# Designing a minibinder against a Methyloceanibacter SPOR domain-containing protein

The target is a SPOR domain-containing protein from Methyloceanibacter.

Target sequence: MAEPATETEETQEPAEIAALDPVTLPPAANDGSTRYGIEIGSVAKRDELRPLWREYLTKHAALVAGLQPRRVRAPDNRWRLIAGPFANAQDAEGACSLFKRAERPCAATVYAGDAL

Starting binder: GVKISKEELAEIKDEFFKYYSKPKEEARNLYRAYVYLKKRYGSEESAIEGLLYAYREYKKMKSELEFSSADDFVWFIIYYAQYYHKYIKKKRQ

Computed backbone of the complex, before any changes:
Amino acid sequence: MAEPATETEETQEPAEIAALDPVTLPPAANDGSTRYGIEIGSVAKRDELRPLWREYLTKHAALVAGLQPRRVRAPDNRWRLIAGPFANAQDAEGACSLFKRAERPCAATVYAGDAL
Amino acid sequence: GVKISKEELAEIKDEFFKYYSKPKEEARNLYRAYVYLKKRYGSEESAIEGLLYAYREYKKMKSELEFSSADDFVWFIIYYAQYYHKYIKKKRQ
């Protein structure tokens, strides 16, 4: 049976609403399961993403060192290549400065999507 | 400029509570996305605008989506909400 991850008892609206005001994003942003990434490509077809990532690994290895790729279909129906994770937005933005200096597309975003 | 009215905000909160009452996990995860968006965009109004857009898009494709974890769902919602602010909201202004 597919385990419903964290399908424990989440019951109280008032508790969740009260957490709205004082709550920051969970520590996951600092633990390597982070939510930050960089969008470094956009292609029309899903199967174009692996060749693009392979190009990054062969021609831009220093830029993508230590990063893992994800794929996400965006609302314009194009497939995005997202690399990460980054521990915070500042690190993702710093990486994008390096990408842009190398004349590669980059936008800081969240580390969304599925594993490539 | 483009401020959400009190009536629209009330409608968005009512929609949010509807989803909280159905699948409790989904409402909790939508709340997690809301918290991120509020911090990112600086207001409840902006967070709810993005959240509502993202949720409407999610509903259109829900039967086609399969998330490996609750976190993947949360970041999907956040990604779509950020897309709204970057490409949808700005075009309307």
């Amino acid at each position: 049976m597919a385990e419903p991850a964290t399908e424990t008892e989440e019951t109280q609206e008032p508790a969740e609403i009260a957490a709205l005001d004082p709550v920051t994003l969970p520590p996951a942003a600092n633990d390597g399961s982070t939510r930050y990434g960089i969008e470094i490509g956009s292609v029309a077809k899903r199967d174009e993403l692996r060749p693009l990532w392979r190009e990054y690994l062969t021609k831009h290895a220093a830029l993508v060192a230590g990063l893992q790729p994800r794929r996400v279909r965006a609302p314009d129906n194009r497939w995005r290549l997202i690399a990460g994770p980054f521990a915070n937005a500042q690190d993702a933005e710093g990486a994008c400065s390096l990408f842009k200096r190398a004349e590669r597309p980059c936008a800081a975003t969240v580390y969304a999507g599925d594993a490539l | 400029g483009v401020k959400i009215s009190k009536e629209e905000l009330a409608e968005i909160k009512d929609e949010f509570f509807k989803y909280y009452s159905k699948p409790k996990e989904e409402a909790r995860n939508l709340y997690r996305a809301y918290v991120y968006l509020k911090k990112r965009y600086g207001s409840e109004e902006s967070a709810i605008e993005g959240l509502l857009y993202a949720y409407r898009e999610y509903k259109k494709m829900k039967s086609e989506l399969e998330f490996s974890s609750a976190d993947d769902f949360v970041w999907f919602i956040i990604y779509y909400a950020q897309y709204y602010h970057k490409y949808i909201k700005k075009k309307r202004q």

Every structure and outcome here is a computational prediction, and nothing was measured in an assay.

## Phe17 to Gln

Problem: Phe17, in the binder's first helix, packs against target Ile17. What happens when it becomes a polar Gln?

Solution: Predicted binding is essentially unchanged, so the starting design remains the incumbent, the best so far. The binder repositions, and Gln17 finds no lasting partner. The hydrophobic contact appears dispensable.

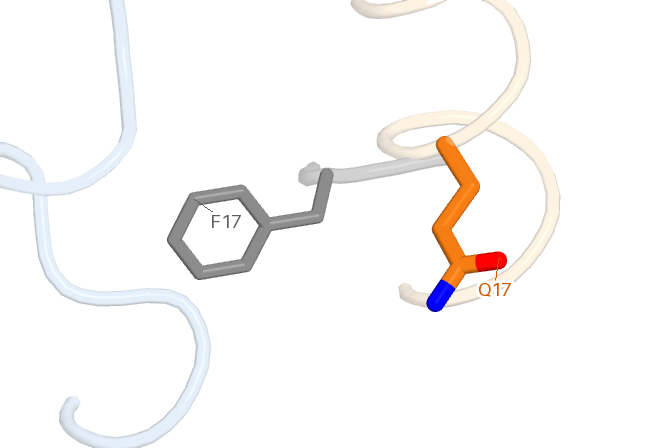
Phe17 to Gln, with the old binder overlaid on the new pose and no target residue near enough to draw; close-ups show old side chains gray, new ones orange and target residues blue. Throughout, dashed lines are the polar contacts of just the one model drawn; the text goes by what most predictions agree on, which may be fewer bonds.

## Tyr31 to Phe

Problem: Tyr31, in the binder's second helix, has no persistent target contact. Does removing its hydroxyl matter?

Solution: The variant is about level with the incumbent in silico and is set aside. The pose moves, but Phe31 does not engage the target either, suggesting that the hydroxyl adds little at this stage.

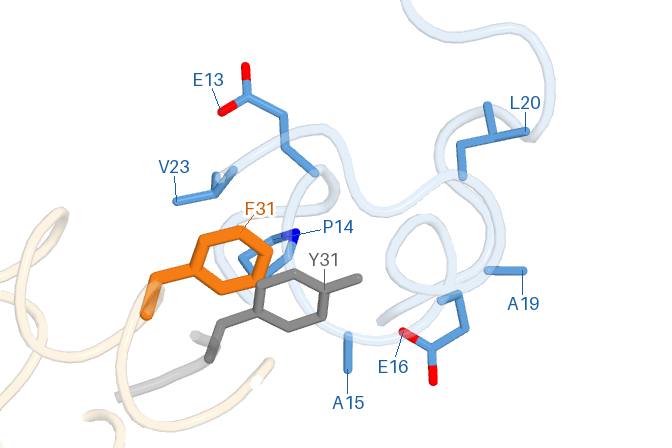
Tyr31 to Phe, with target residues including Glu16, Ala19, Leu20 and Val23.

## Asp71 to Trp

Problem: Asp71, in the binder's fourth helix, only grazes target Arg35. How does a large aromatic ring fare here?

Solution: The change brings a predicted loss, and the binder can no longer be placed reliably. Trp may be too bulky, or the negative charge near Arg35 may be missed.

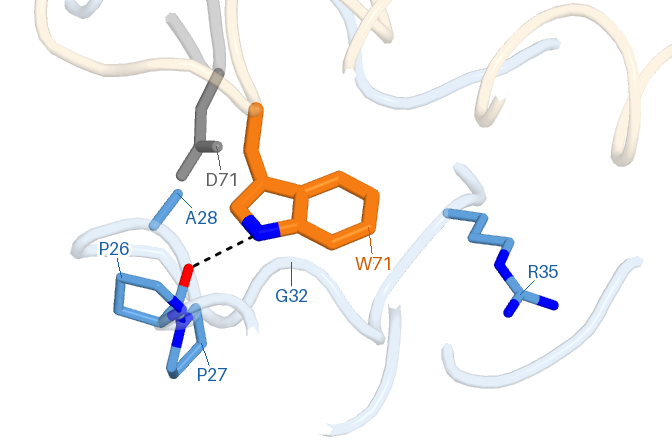
Asp71 to Trp, with target Pro26, Pro27, Ala28, Gly32 and Arg35.

## Arg28 to Tyr

Problem: Arg28, in the binder's second helix, makes no regular contact with the target. What follows from exchanging it for Tyr?

Solution: The variant underperforms in silico, and its position on the target becomes uncertain. The contacts do not explain why.

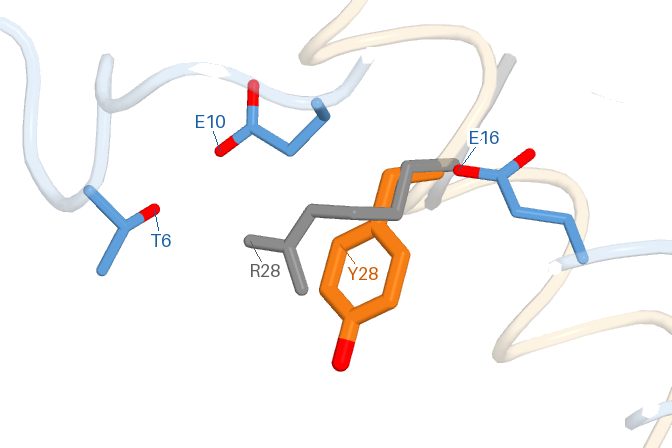
Arg28 to Tyr, overlaid on the earlier pose, with target Thr6, Glu10 and Glu16.

## Tyr20 to Phe

Problem: Tyr20 sits in a binder loop without a consistent target partner. What does Phe do in its place?

Solution: There is no clear predicted gain or loss, and the incumbent stays. In an altered pose, Phe20 packs against target Leu20. The two hydrophobic side chains suit each other, but a new contact need not make a better design.

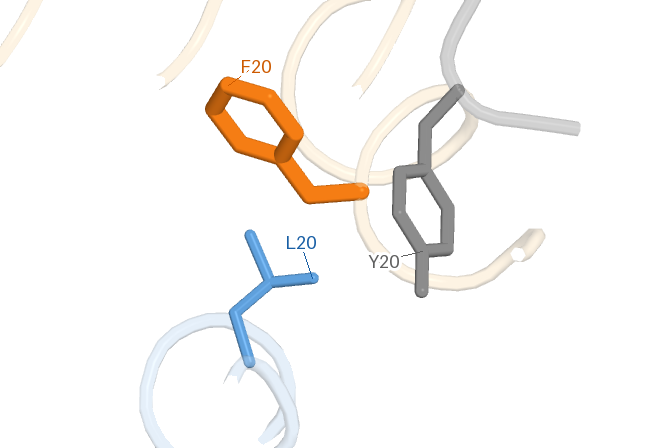
Tyr20 to Phe, with the old binder overlaid on the new pose and target Leu20 shown.

## Tyr80 to Lys

Problem: Tyr80, in the binder's fourth helix, hydrogen-bonds to the backbone of target Arg73 and rests against Pro75. How does Lys compare?

Solution: Predicted binding is reduced, and no dependable arrangement emerges. Lys probably cannot replace a flat ring against proline, and it would bring positive charge toward Arg73.

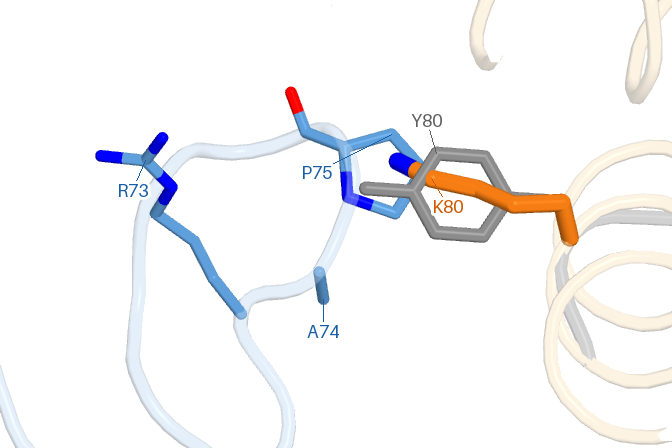
Tyr80 to Lys, overlaid on the earlier pose, with target Arg73, Ala74 and Pro75.

## Asp72 to Glu

Problem: Asp72, in the binder's fourth helix, forms a salt bridge with target Arg70 and lies near the like-charged target Asp114. What does a longer acid do?

Solution: The variant is inferior by the score, with its placement unresolved. Since the charge is preserved, geometry is the likely cause: an extra methylene could misalign the salt bridge or approach Asp114 too closely.

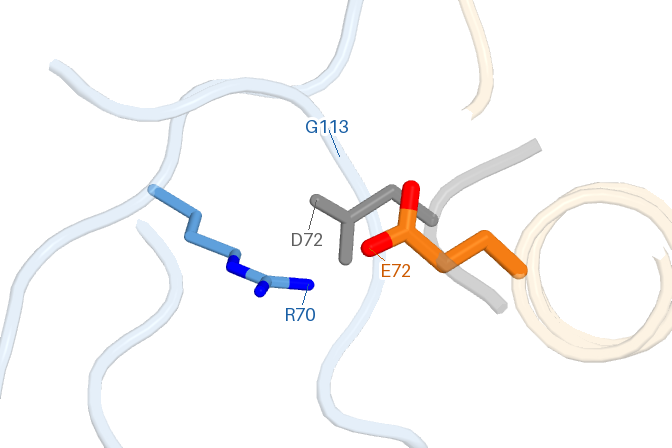
Asp72 to Glu, with target Arg70 and Gly113.

## Tyr79 to Val

Problem: Tyr79, in the binder's fourth helix, hydrogen-bonds to target Glu39 and packs against Val72, Ile82, Val110 and Ala112. What is the effect of a small hydrophobic Val?

Solution: The change is predicted to destabilize the complex, leaving the binding mode in doubt. Val is probably too short to cover this patch, and it has no hydroxyl to offer Glu39.

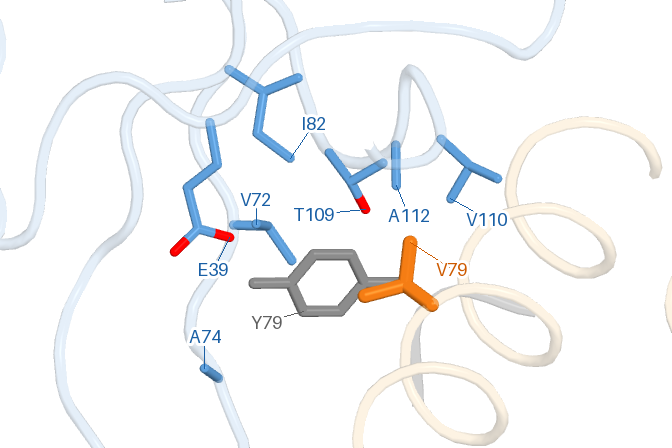
Tyr79 to Val, overlaid on the earlier pose, with target residues including Glu39, Val72, Ile82, Val110 and Ala112.

## Glu66 to Tyr

Problem: Glu66, in the loop before the binder's fourth helix, only brushes target Asp114. How does Tyr fare there?

Solution: The result is a predicted loss, with no trustworthy model of the complex. So faint an original contact does not account for it.

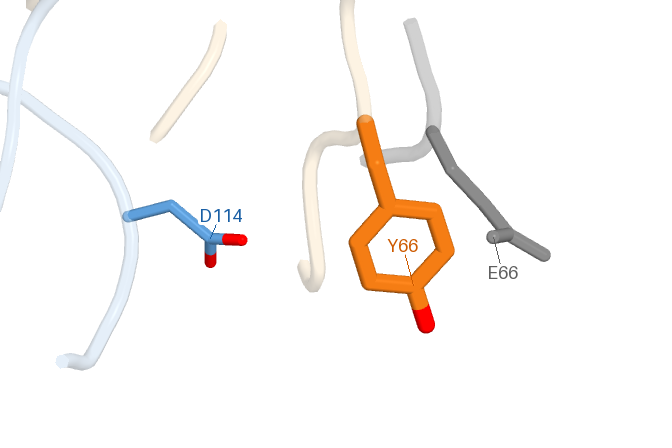
Glu66 to Tyr, with target Asp114.

## Glu25 to Lys

Problem: Glu25, in the binder's second helix, has no sustained target contact. Does reversing its charge make a difference?

Solution: Predicted binding stays about the same, and the change is not kept. Lys25 also lacks a partner, which may explain the tolerance. The binder moves, and its Phe76 now packs against target Val72.

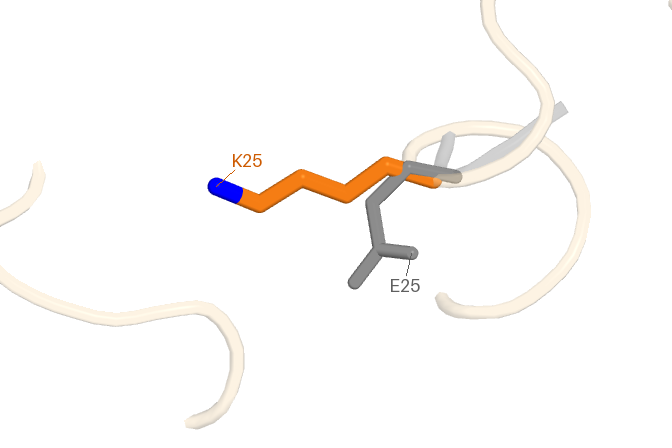
Glu25 to Lys, with the old binder overlaid on the new pose and no target residue near enough to draw.

## Tyr20 to Lys

Problem: The binder's loop residue Tyr20 has no settled contact with the target. What happens if Lys replaces its ring?

Solution: This variant underperforms in silico and cannot be positioned with confidence. Since Phe is tolerated here, the ring may help shape the binder, though the target contacts offer no explanation.

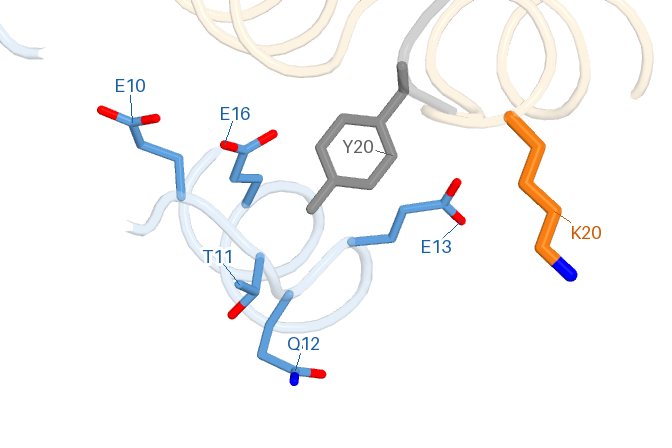
Tyr20 to Lys, overlaid on the earlier pose, with target Glu10, Thr11, Gln12, Glu13 and Glu16.

## Met61 to Tyr

Problem: Met61, in the binder's third helix, does not consistently touch the target. What does Tyr do here?

Solution: Predicted binding is improved, and this variant becomes the incumbent. Tyr61 packs against target Arg73 and hydrogen-bonds to Asn77. Tyrosine plausibly suits this spot because its ring can lie along an arginine while its hydroxyl reaches a polar neighbor.

The pose also adjusts, bringing binder Tyr31, Tyr36 and Tyr80 against target Leu25, Thr34 and Arg73, respectively. These contacts may share in the gain.

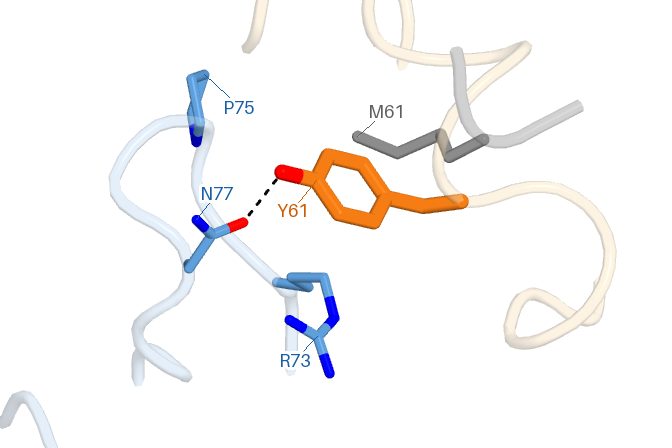
Met61 to Tyr, with target Arg73, Pro75 and Asn77.

## Phe76 to Gln

Problem: In the incumbent, which now carries Tyr61, Phe76 of the fourth helix packs against target Val72. What follows from replacing its ring with the amide of Gln?

Solution: A large predicted gain makes this variant the incumbent, carrying both changes forward. Gln76 hydrogen-bonds to the backbone of target Gly113, something Phe cannot do with its side chain.

As the binder resettles, its Glu64 packs against target Trp79, and its Glu66 forms salt bridges with target Arg46 and Arg71. Binder Tyr80 gives up its packing against Arg73 and Ala74. The benefit probably comes from the new hydrogen bond and this rearrangement together.

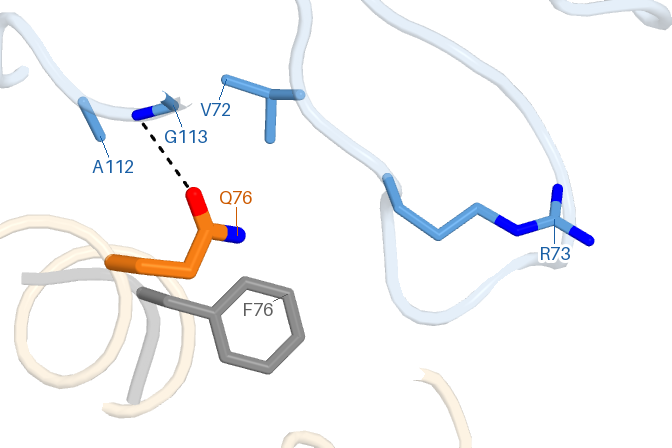
Phe76 to Gln, with target Val72, Arg73, Ala112 and Gly113.

## Asp71 to Arg

Problem: Binder Asp71 has no stable target contact in the present incumbent. What does a switch to Arg do?

Solution: The variant is far inferior by the score. The new arginine lies near target Arg35, and binder Phe67 gains a contact with target Asp114. Repulsion between the arginines is a likely contributor. Both Trp and Arg add bulk and remove a negative charge, so a small acid seems to suit this position.

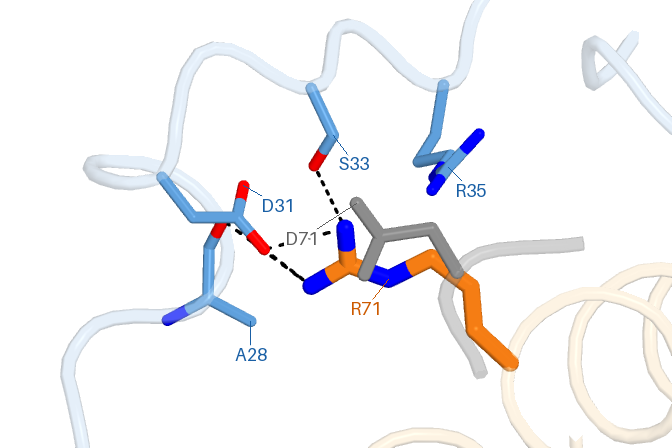
Asp71 to Arg, with target Ala28, Asp31, Ser33 and Arg35.

## Lys13 to Glu

Problem: Lys13, in the binder's first helix, has no enduring target partner. How does the opposite charge compare?

Solution: Predicted binding is effectively unchanged, and the incumbent stands. Glu13 likewise finds no partner, so charge here seems to matter little. The pose drifts, and binder Tyr31 loses its packing against target Leu20.

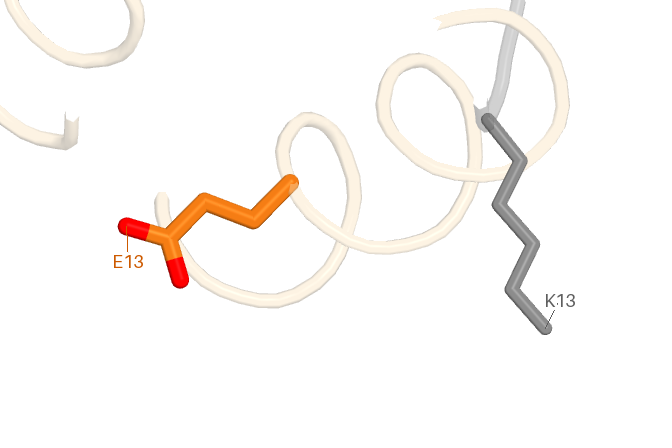
Lys13 to Glu, with the old binder overlaid on the new pose and no target residue near enough to draw.

## Tyr79 to Lys

Problem: Binder Tyr79 still hydrogen-bonds to target Glu39 and packs against Val72, Ile82, Val110 and Ala112. What happens with a long, positively charged Lys?

Solution: Predicted binding is sharply reduced, and no reliable pose is found. Lys could in principle pair with Glu39, but would place charge in a hydrophobic patch. Together with the Val result, this suggests that the site favors a broad ring with a polar tip.

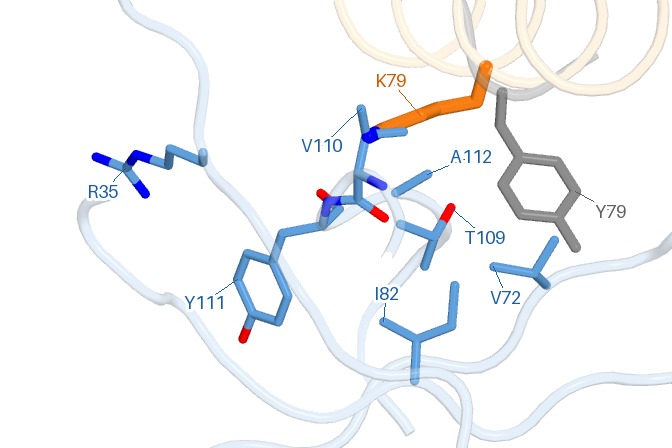
Tyr79 to Lys, overlaid on the earlier pose, with target residues including Val72, Ile82, Val110 and Ala112.

## The final design

The best design overall combines Met61 to Tyr with Phe76 to Gln. It far outperforms the starting binder in silico, and its interface is modelled with confidence.

Final binder: GVKISKEELAEIKDEFFKYYSKPKEEARNLYRAYVYLKKRYGSEESAIEGLLYAYREYKKYKSELEFSSADDFVWQIIYYAQYYHKYIKKKRQ

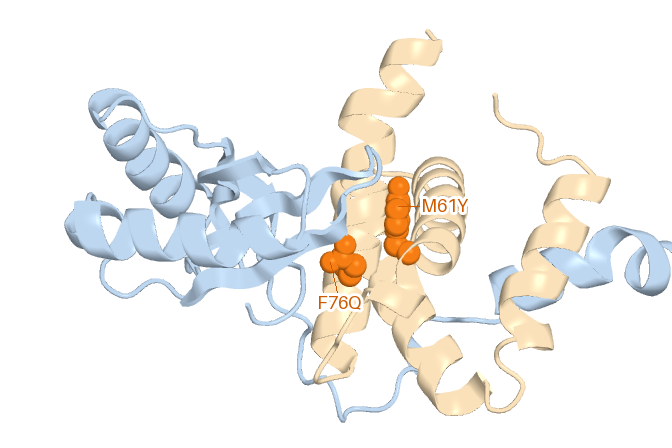
The whole final complex, with the target pale blue, the binder pale orange and the side chains that differ from the start as orange spheres.

## What this target wants from a binder

The predictions favor an interface centered on the binder's fourth helix. Tyrosine suits position 79, covering the target's hydrophobic patch and reaching Glu39, and position 80, meeting target Pro75 and the Arg73 backbone. Position 76 favors Gln over Phe, with a hydrogen bond to the target's Gly113 backbone. In the third helix, position 61 favors Tyr beside target Arg73 and Asn77. Binder Trp75 packs against target Ser33, Thr34, Val110 and Ala112, and binder Tyr53, Glu57 and Tyr83 against Pro75, though none of these binder positions was varied.

Around these contacts, the models favor acids facing the target's arginines: binder Asp72 with Arg70, Glu66 with Arg46 and Arg71, and the untested Glu64 with Arg73. The changes tried at binder positions 13, 17, 25 and 31 make little predicted difference.

The predictions argue against losing the tyrosines at binder positions 79 and 80, lengthening Asp72, replacing Glu66 with Tyr, or putting bulk or positive charge at position 71. They also disfavor Lys at 20 and Tyr at 28, so a residue without target contacts is not necessarily free to change.